Engineer: The target is an HTH hxlR-type domain-containing protein from Bacilli, possibly just one domain of it: MKELTIADTENFEIQSCRIEDGLEVLSGKWKLKILMQIFKNPTIRFSVLQKAIPGITQKMLTKNLRELEAEELIERRVYPTIPPKVEYALTEHGKELAPILDQLHYFGLKHRSYLEQKVNQKNG

The starting binder is a nanobody, numbered sequentially along its chain: QVQLVESGGGLVQAGGSLRLSCAASGSDFIIYRMGWYRQAPGKQREVVATSGFFGSTNYADSVKGRFTISRDNDKNTVDLQMNNLKPEDTADYYCRAEAYSSSLGDTAYWGQGTQVTVSS

Modelled complex:
């Protein structure tokens, strides 16, 4: 029987940690909501984002945008107009979230219907 | 409720291109998985391509690399760019919207279709 190497152990942890790393991208109160708005409006200004997310403060939005930008999921675009126009958009890397978010969206719809069907069967 | 109207079908020579467009009207376009399906004479209707709300795409093996689905949530449209068309692509093409409604369960809406004919 061959001994496990350090590389074999690191491969397994990388695969396990990638699930948790992926979920971390969407973690917290605000990141998913921000990403959903940017997916909906592919070039969106700060003030529009803030209005679209009830309860988010300017400080919280700034912090979360910086975190998403640092992970290269979004990019900040500055246009040299008067006044300067600043928009946020998904990077090509950030767009890779699309199939994950689509599956979560459709599971959420399906799950909600499942629970409602159980209520209807209980009442019937 | 969504209503779907396809356009862009026609006659084209093999190797040619066509762009199909599906315009959706009604509420809640944002929640639908959109797709293009096709049915050749005497055959079962088959999926060609799908596009999720967030932009994920899936293609039938027979069209990969030749067809491109695109979705515009602002205009409520879903298009199918068909390149390098082959006679076996001849079919009626249907736009489909699939959503999950809490009052109706799984629902799907279909357009009336648009005919594509690829001559050899």
């Amino acid at each position: 029987m061959k001994e496990l190497t350090i590389a074999d152990t690191e491969n397994f942890e990388i695969q396990s940690c990638r699930i948790e790393d992926g979920l971390e991208v969407l973690s917290g109160k605000w990141k998913l909501k921000i990403l959903m708005q940017i997916f909906k409006n592919p070039t969106i200004r700060f003030s529009v984002l803030q209005k679209a997310i009830p309860g988010i403060t300017q400080k919280m939005l700034t912090k979360n945008l910086r975190e998403l930008e640092a992970e290269e999921l979004i990019e900040r675009r500055v246009y040299p107009t008067i006044p300067p126009k600043v928009e946020y958009a998904l990077t090509e890397h950030g767009k890779e979230l699309a199939p994950i978010l689509d599956q979560l969206h459709y599971f959420g719809l399906k799950h909600r219907s499942y629970l409602e069907q159980k209520v209807n069967q209980k009442n019937g | 409720q969504v209503q779907l109207v396809e356009s862009g079908g026609g006659l084209v020579q093999a190797g040619g291109s066509l762009r199909l467009s599906c315009a959706a009207s009604g509420s809640d376009f944002i929640i639908y998985r959109m797709g293009w399906y096709r049915q050749a004479p005497g055959k079962q209707r088959e999926v060609v391509a799908t596009s999720g709300f967030f932009g994920s795409t899936n293609y039938a093996d027979s069209v990969k690399g030749r067809f491109t689905i695109s979705r515009d949530n602002d205009k409520n449209t879903v298009d199918l760019q068909m390149n390098n068309l082959k006679p076996e692509d001849t079919a009626d093409y249907y736009c489909r919207a699939e959503a999950y409604s809490s009052s109706l369960g799984d629902t799907a809406y279909w357009g009336q279709g648009t005919q594509v004919t690829v001559s050899s």

Where does it sit?

Analyst: On a helical surface. CDR2 residues 53 to 56 all make backbone hydrogen bonds with target Asp102, and the binder's Phe54 lies against target Met36, Phe39, Ala98, Leu101 and His105. CDR1 meets target Tyr106, while Tyr100 in CDR3 rests on target Leu109, Lys110 and Ser113. All structures and binding effects here are computed, not measured. The starting design is our first reference.

Engineer: What's the binding outcome of G52D/S56Y in CDR2?

Analyst: A large predicted reduction, with no reliable pose. Binder Gly52 only grazes target Asp102, so an aspartate there could bring like charges together. Tyrosine may also be too long to replace Ser56's hydrogen bond to that residue.

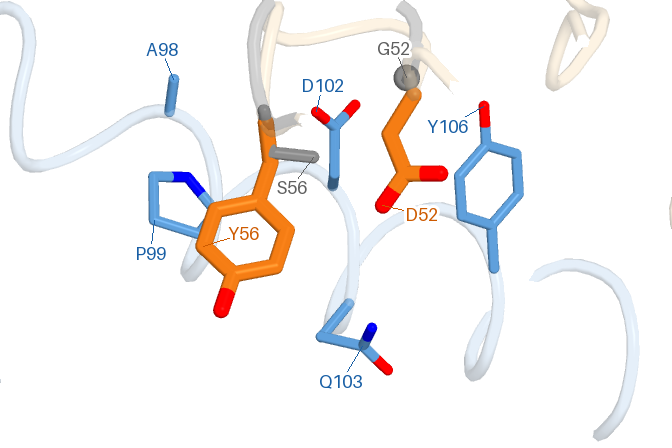
G52D/S56Y laid onto the earlier pose near target Pro99, Asp102 and Tyr106, with old side chains gray, new ones orange and target residues blue. Throughout, dashed lines are the polar contacts of just the one model drawn; the text goes by what most predictions agree on, which may be fewer bonds.

Engineer: Any binding benefit from F54R/G55K?

Analyst: None. It's a major predicted liability, and the binder's placement is uncertain. Positive charges might seem to suit target Asp102, but they replace a ring in a largely hydrophobic patch and a glycine whose backbone already bonds to that aspartate.

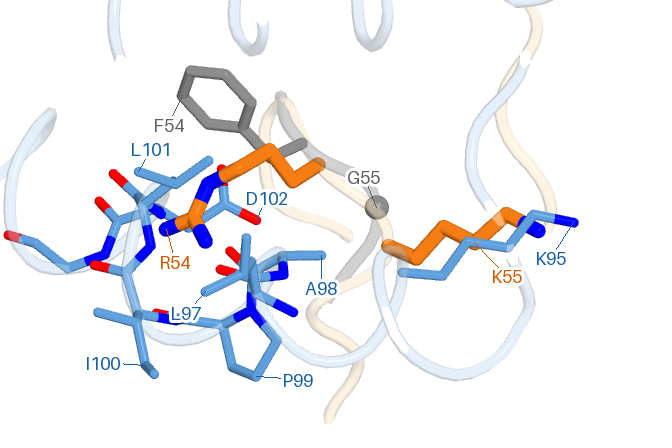
F54R/G55K laid onto the earlier pose near target Ala98, Leu101 and Asp102.

Engineer: Tell me what G55R/S101F does to affinity for the target.

Analyst: Lowers it, in the prediction. Arginine may disturb the CDR2 backbone at target Asp102, while phenylalanine adds bulk where CDR3 only skims target Ser113. Without a dependable pose, neither can be singled out.

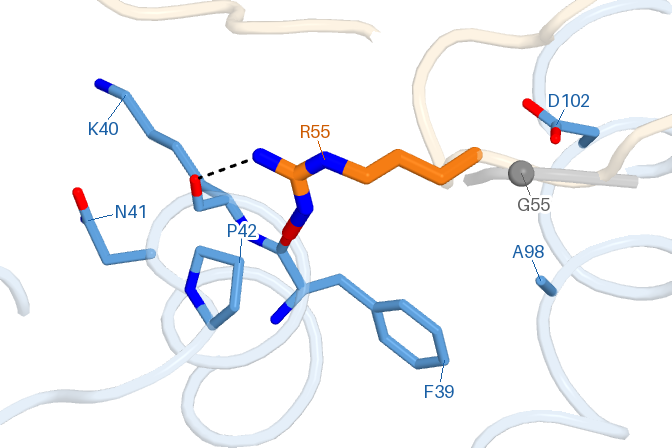
G55R with target Phe39, Lys40, Ala98 and Asp102.

Engineer: Real talk, is S103G/D106M in CDR3 bad news for binding?

Analyst: No, good news: predicted binding rises, and this becomes the reference. Neither original residue touches the target consistently. Gly103 now makes a backbone hydrogen bond to target Glu116, perhaps helped by its flexibility. Binder Met106 has no stable contact in this design, and the edits' shares can't be separated.

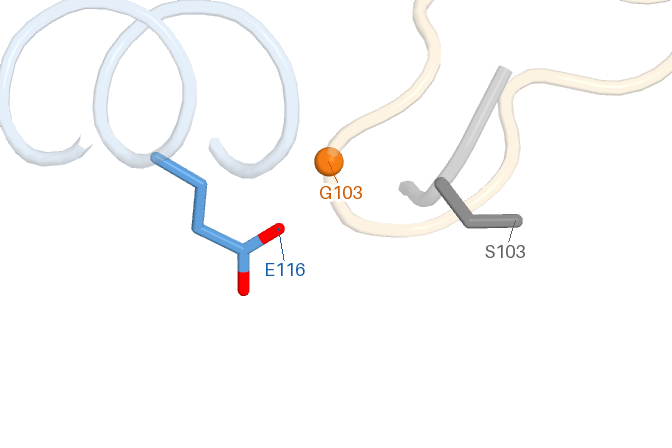
S103G with target Glu116.

Engineer: What's the binding outcome of S56G/Y100V?

Analyst: A predicted reduction. Binder Gly56 keeps the backbone bond to target Asp102 but loses serine's side-chain bond and its packing on target Pro99. Val100 still reaches target Leu109 and Lys110, so the contacts point more toward the lost serine.

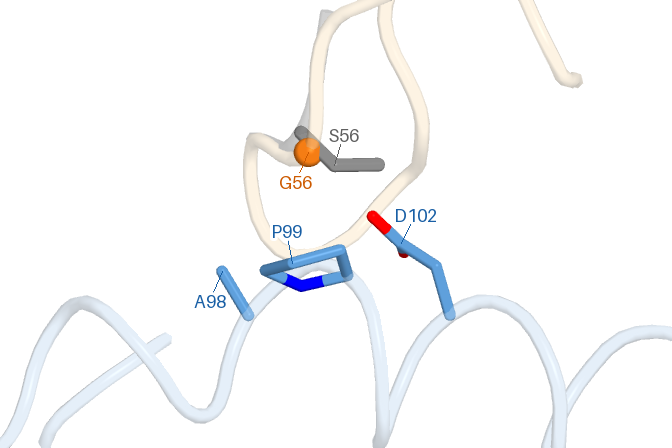
S56G with target Ala98, Pro99 and Asp102.

Engineer: Any binding benefit from G52K/G103H?

Analyst: None. It's a predicted liability, with no trustworthy pose. Both glycines lie by target carboxylates, Asp102 and Glu116. Larger side chains may crowd the loops or hinder Gly103's backbone bond, whatever their charge.

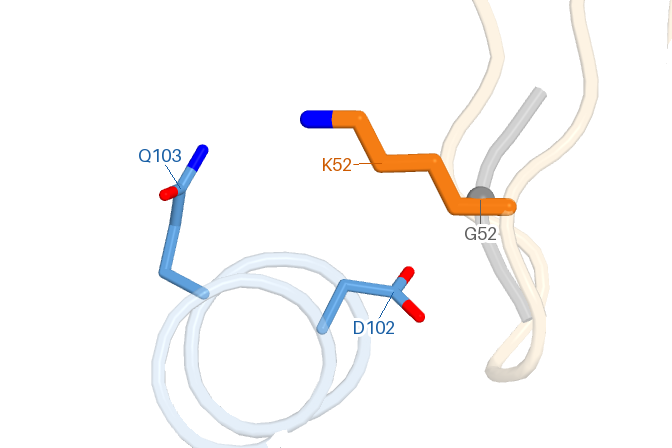
G52K with target Asp102 and Gln103.

Engineer: Tell me what G52H/S56L does to affinity.

Analyst: Lowers it, as modelled. Binder His52 now presses on target Asp102, while Leu56 retains only the backbone bond there. The pose shifts: binder Tyr32 gains packing on target His105 and Tyr106, but Ser102 in CDR3 loses its bond to target Glu116. The new contacts apparently don't compensate.

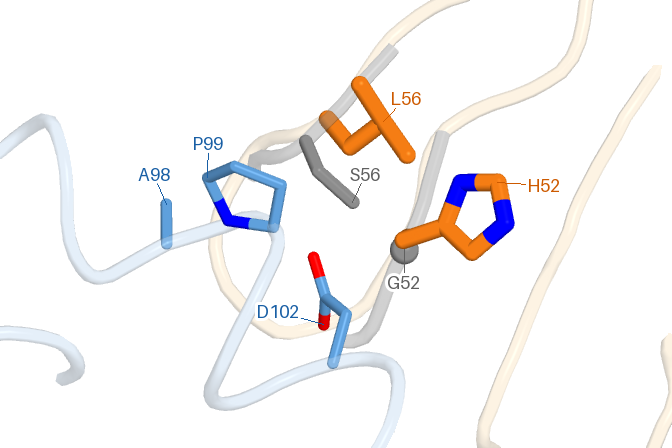
G52H/S56L with target Ala98, Pro99 and Asp102.

Engineer: Is I30V/L104S bad news for binding?

Analyst: No, predicted binding rises, so both edits carry forward. In CDR1, Ile30 has no lasting contact, whereas Val30 makes a backbone hydrogen bond to target His105. In CDR3, Ser104 just brushes target Ser113 and Gln117, as leucine does. Removing a mostly unused hydrophobic side chain may also help.

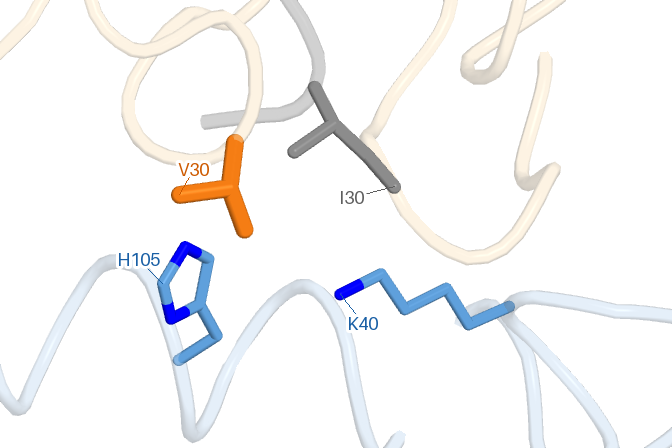
I30V with target Lys40 and His105.

Engineer: What's the binding outcome of F29S/S102P?

Analyst: A predicted improvement, and the new reference. Binder position 29 stays off the target, and Pro102 gives up serine's bond to target Glu116. CDR1 exchanges its backbone bonds to target His105 and Tyr106, and Arg33's packing, for Val30 against target Leu109 and Tyr32 against target Tyr106 and Leu109. That hydrophobic contact may help, though the edited residues' own contacts don't explain the gain.

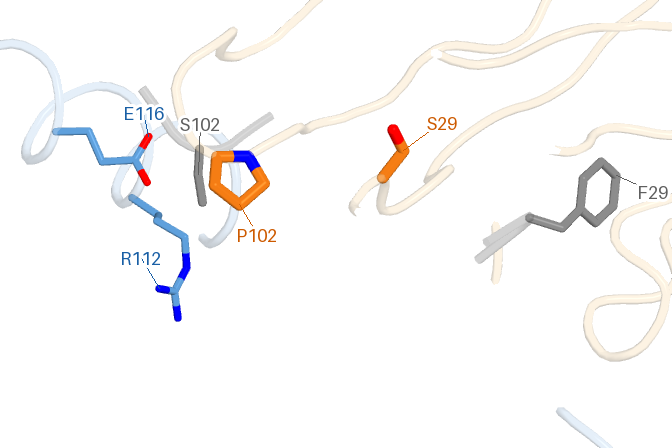
F29S/S102P with target Arg112 and Glu116.

Engineer: Any binding benefit from Y32N/G52L?

Analyst: None. Predicted binding falls sharply. Binder Asn32 keeps target Leu109 but loses the ring's contact with target Tyr106. Leu52 pushes against target Asp102, and binder Ser56 and Met106 both lose packing. Some contacts appear elsewhere, but a missing ring and a crowded CDR2 plausibly outweigh them.

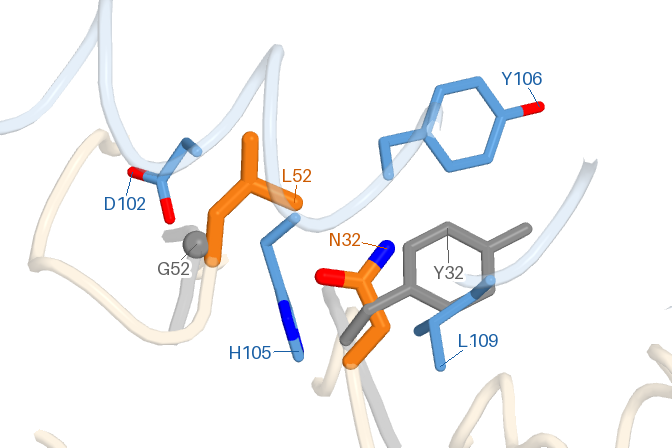
Y32N/G52L with target Asp102, His105, Tyr106 and Leu109.

Engineer: Tell me what F53W does to affinity.

Analyst: Raises it, in the prediction, and it joins the reference. Like phenylalanine, binder Trp53 touches target His105 and bonds to Asp102 through its backbone, but the larger ring also reaches target Met36 and Lys40. Framework Asp74 meets that lysine too, and Gly103 regains its bond to target Glu116. As a lone edit it earns the credit, probably by covering more surface.

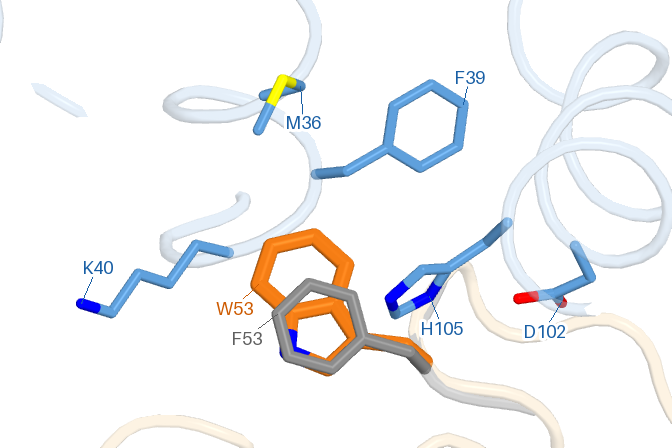
F53W with target Met36, Lys40, Asp102 and His105.

Engineer: Real talk, is F54L/S56N bad news for binding?

Analyst: Yes, predicted binding suffers badly, and no convincing pose emerges. Leucine is hydrophobic but may not fill Phe54's place among target Met36, Phe39 and Leu101. Asparagine is polar but may not match Ser56's short reach to target Asp102.

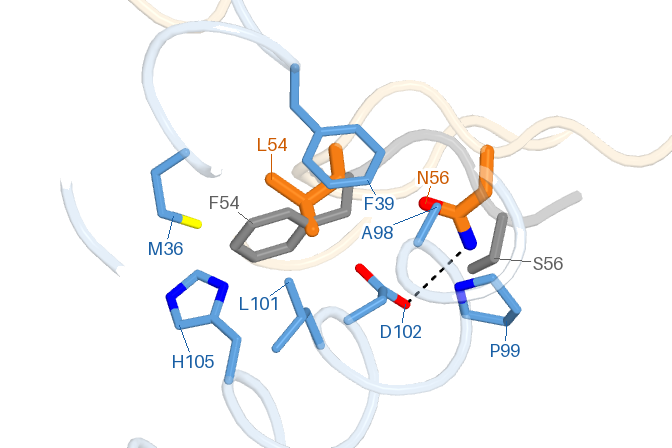
F54L/S56N with target Met36, Phe39, Leu101 and Asp102.

Engineer: What's the binding outcome of W53Y/M106T?

Analyst: A predicted reduction. Binder Tyr53 keeps target His105 and Asp102 but misses Met36 and Lys40, much like phenylalanine, and Asp74 loses its lysine contact. The reference's Met106 spans target Tyr106, Leu109 and Lys110. Threonine keeps only the leucine and adds a backbone bond to target Ser113. Both edits shed packing, the likely cost.

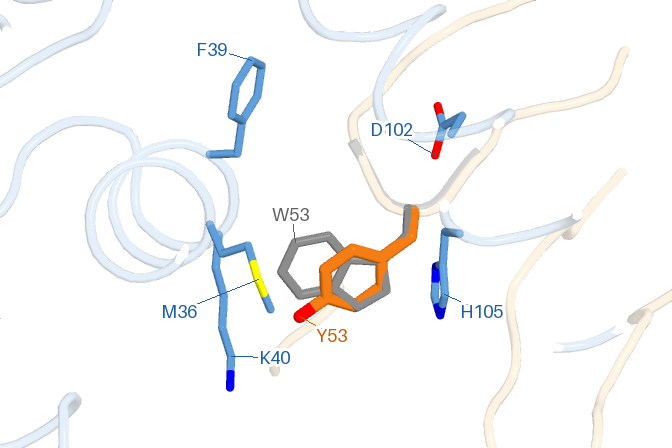
W53Y with target Met36, Lys40, Asp102 and His105.

Engineer: Any binding benefit from V30H/M106W?

Analyst: None. It's a large predicted liability. Binder His30 and Trp106 touch the same target residues as their predecessors. Gly103 loses its bond to target Glu116 while Tyr100 gains packing there, so the contacts don't explain a drop this big.

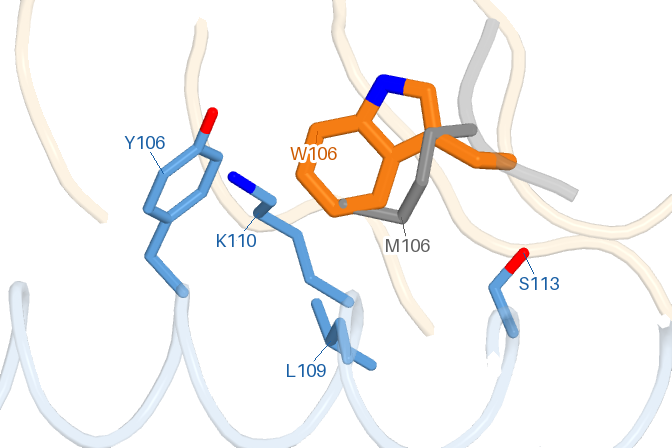
M106W with target Tyr106, Leu109, Lys110 and Ser113.

Engineer: Tell me what G55A/S56Y does to affinity.

Analyst: Lowers it steeply, as modelled. Binder Tyr56 still covers target Ala98, Pro99 and Asp102, but residues 53 to 56 all lose their hydrogen bonds to that aspartate. Binder Tyr32 forms one instead, apparently a poor substitute for the whole loop.

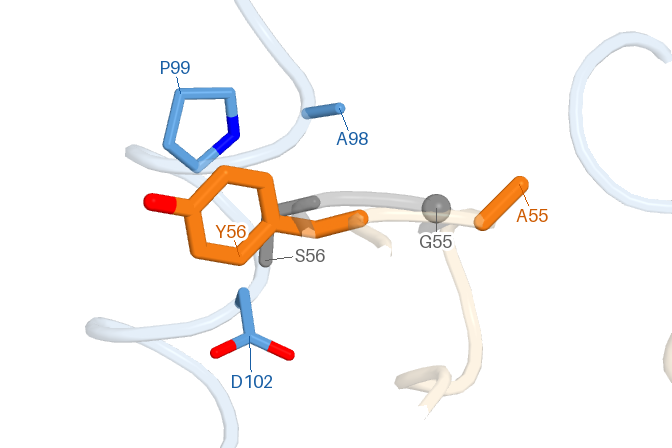
G55A/S56Y with target Ala98, Pro99 and Asp102.

Engineer: Is G55D/Y100Q bad news for binding?

Analyst: Yes, predicted binding suffers heavily. Binder Asp55 loses glycine's backbone bond and puts a negative charge near target Asp102. Gln100 keeps target Leu109 but gives up tyrosine's contacts with target Arg112, Ser113 and Glu116. Both loops seem to loosen.

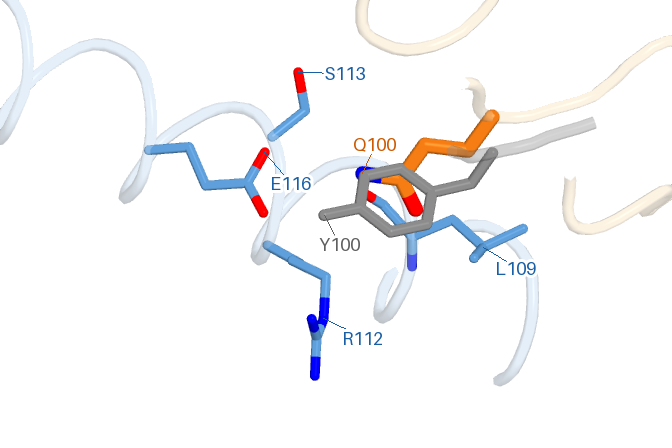
Y100Q with target Leu109, Arg112, Ser113 and Glu116.

Engineer: What's the binding outcome of F54P/S56I?

Analyst: A large predicted reduction, with the pose unresolved. Proline has neither Phe54's aromatic ring nor a backbone NH to offer target Asp102, and isoleucine lacks Ser56's hydroxyl. Either could undermine CDR2's hold.

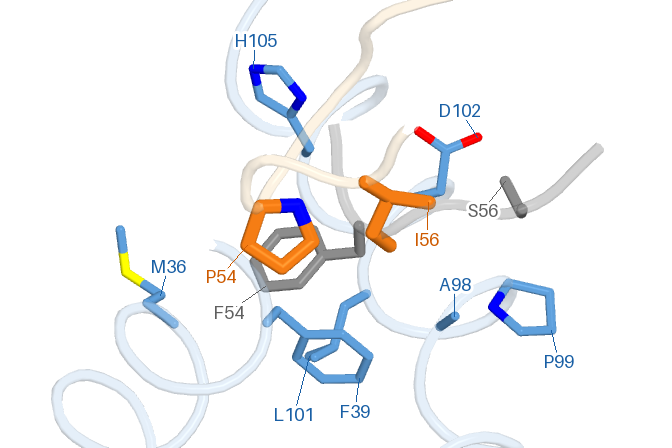
F54P/S56I with target Met36, Phe39, Leu101 and Asp102.

Engineer: Which design comes out best?

Analyst: The one carrying F29S/I30V/F53W/S102P/S103G/L104S/D106M. Its modelled interface is confident, and its predicted binding is far better than the start's: QVQLVESGGGLVQAGGSLRLSCAASGSDSVIYRMGWYRQAPGKQREVVATSGWFGSTNYADSVKGRFTISRDNDKNTVDLQMNNLKPEDTADYYCRAEAYSPGSGMTAYWGQGTQVTVSS

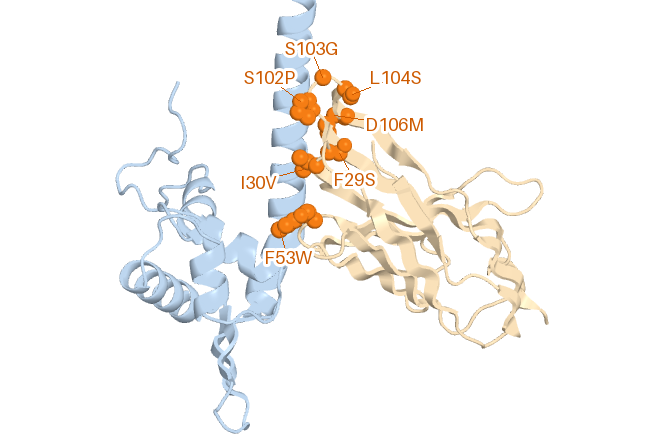
The whole final complex, with the target pale blue, the binder pale orange and side chains that differ from the start as orange spheres.

Engineer: So what does this target want from a binder?

Analyst: The predictions favor a CDR2 that surrounds target Asp102 with backbone hydrogen bonds, with glycines at binder positions 52 and 55 and Ser56 adding its hydroxyl. They favor Phe54 in the hydrophobic patch around target Phe39 and Leu101, and the broad ring of Trp53 reaching target Met36 and Lys40. That lysine also forms a salt bridge with framework Asp74.

Further along, they favor hydrophobic cover of target Leu109 and its neighbors by binder Val30, Tyr32, Tyr100 and Met106. Tyr100 and the backbone of a flexible Gly103 both bond to target Glu116.

They disfavor side chains at binder positions 52 and 55, even positive ones, replacing Phe54 or Ser56, shrinking the rings at 32, 53 and 100, and extra bulk at 30 and 106. Only F53W appears on its own, so the other preferences are inferred from paired edits.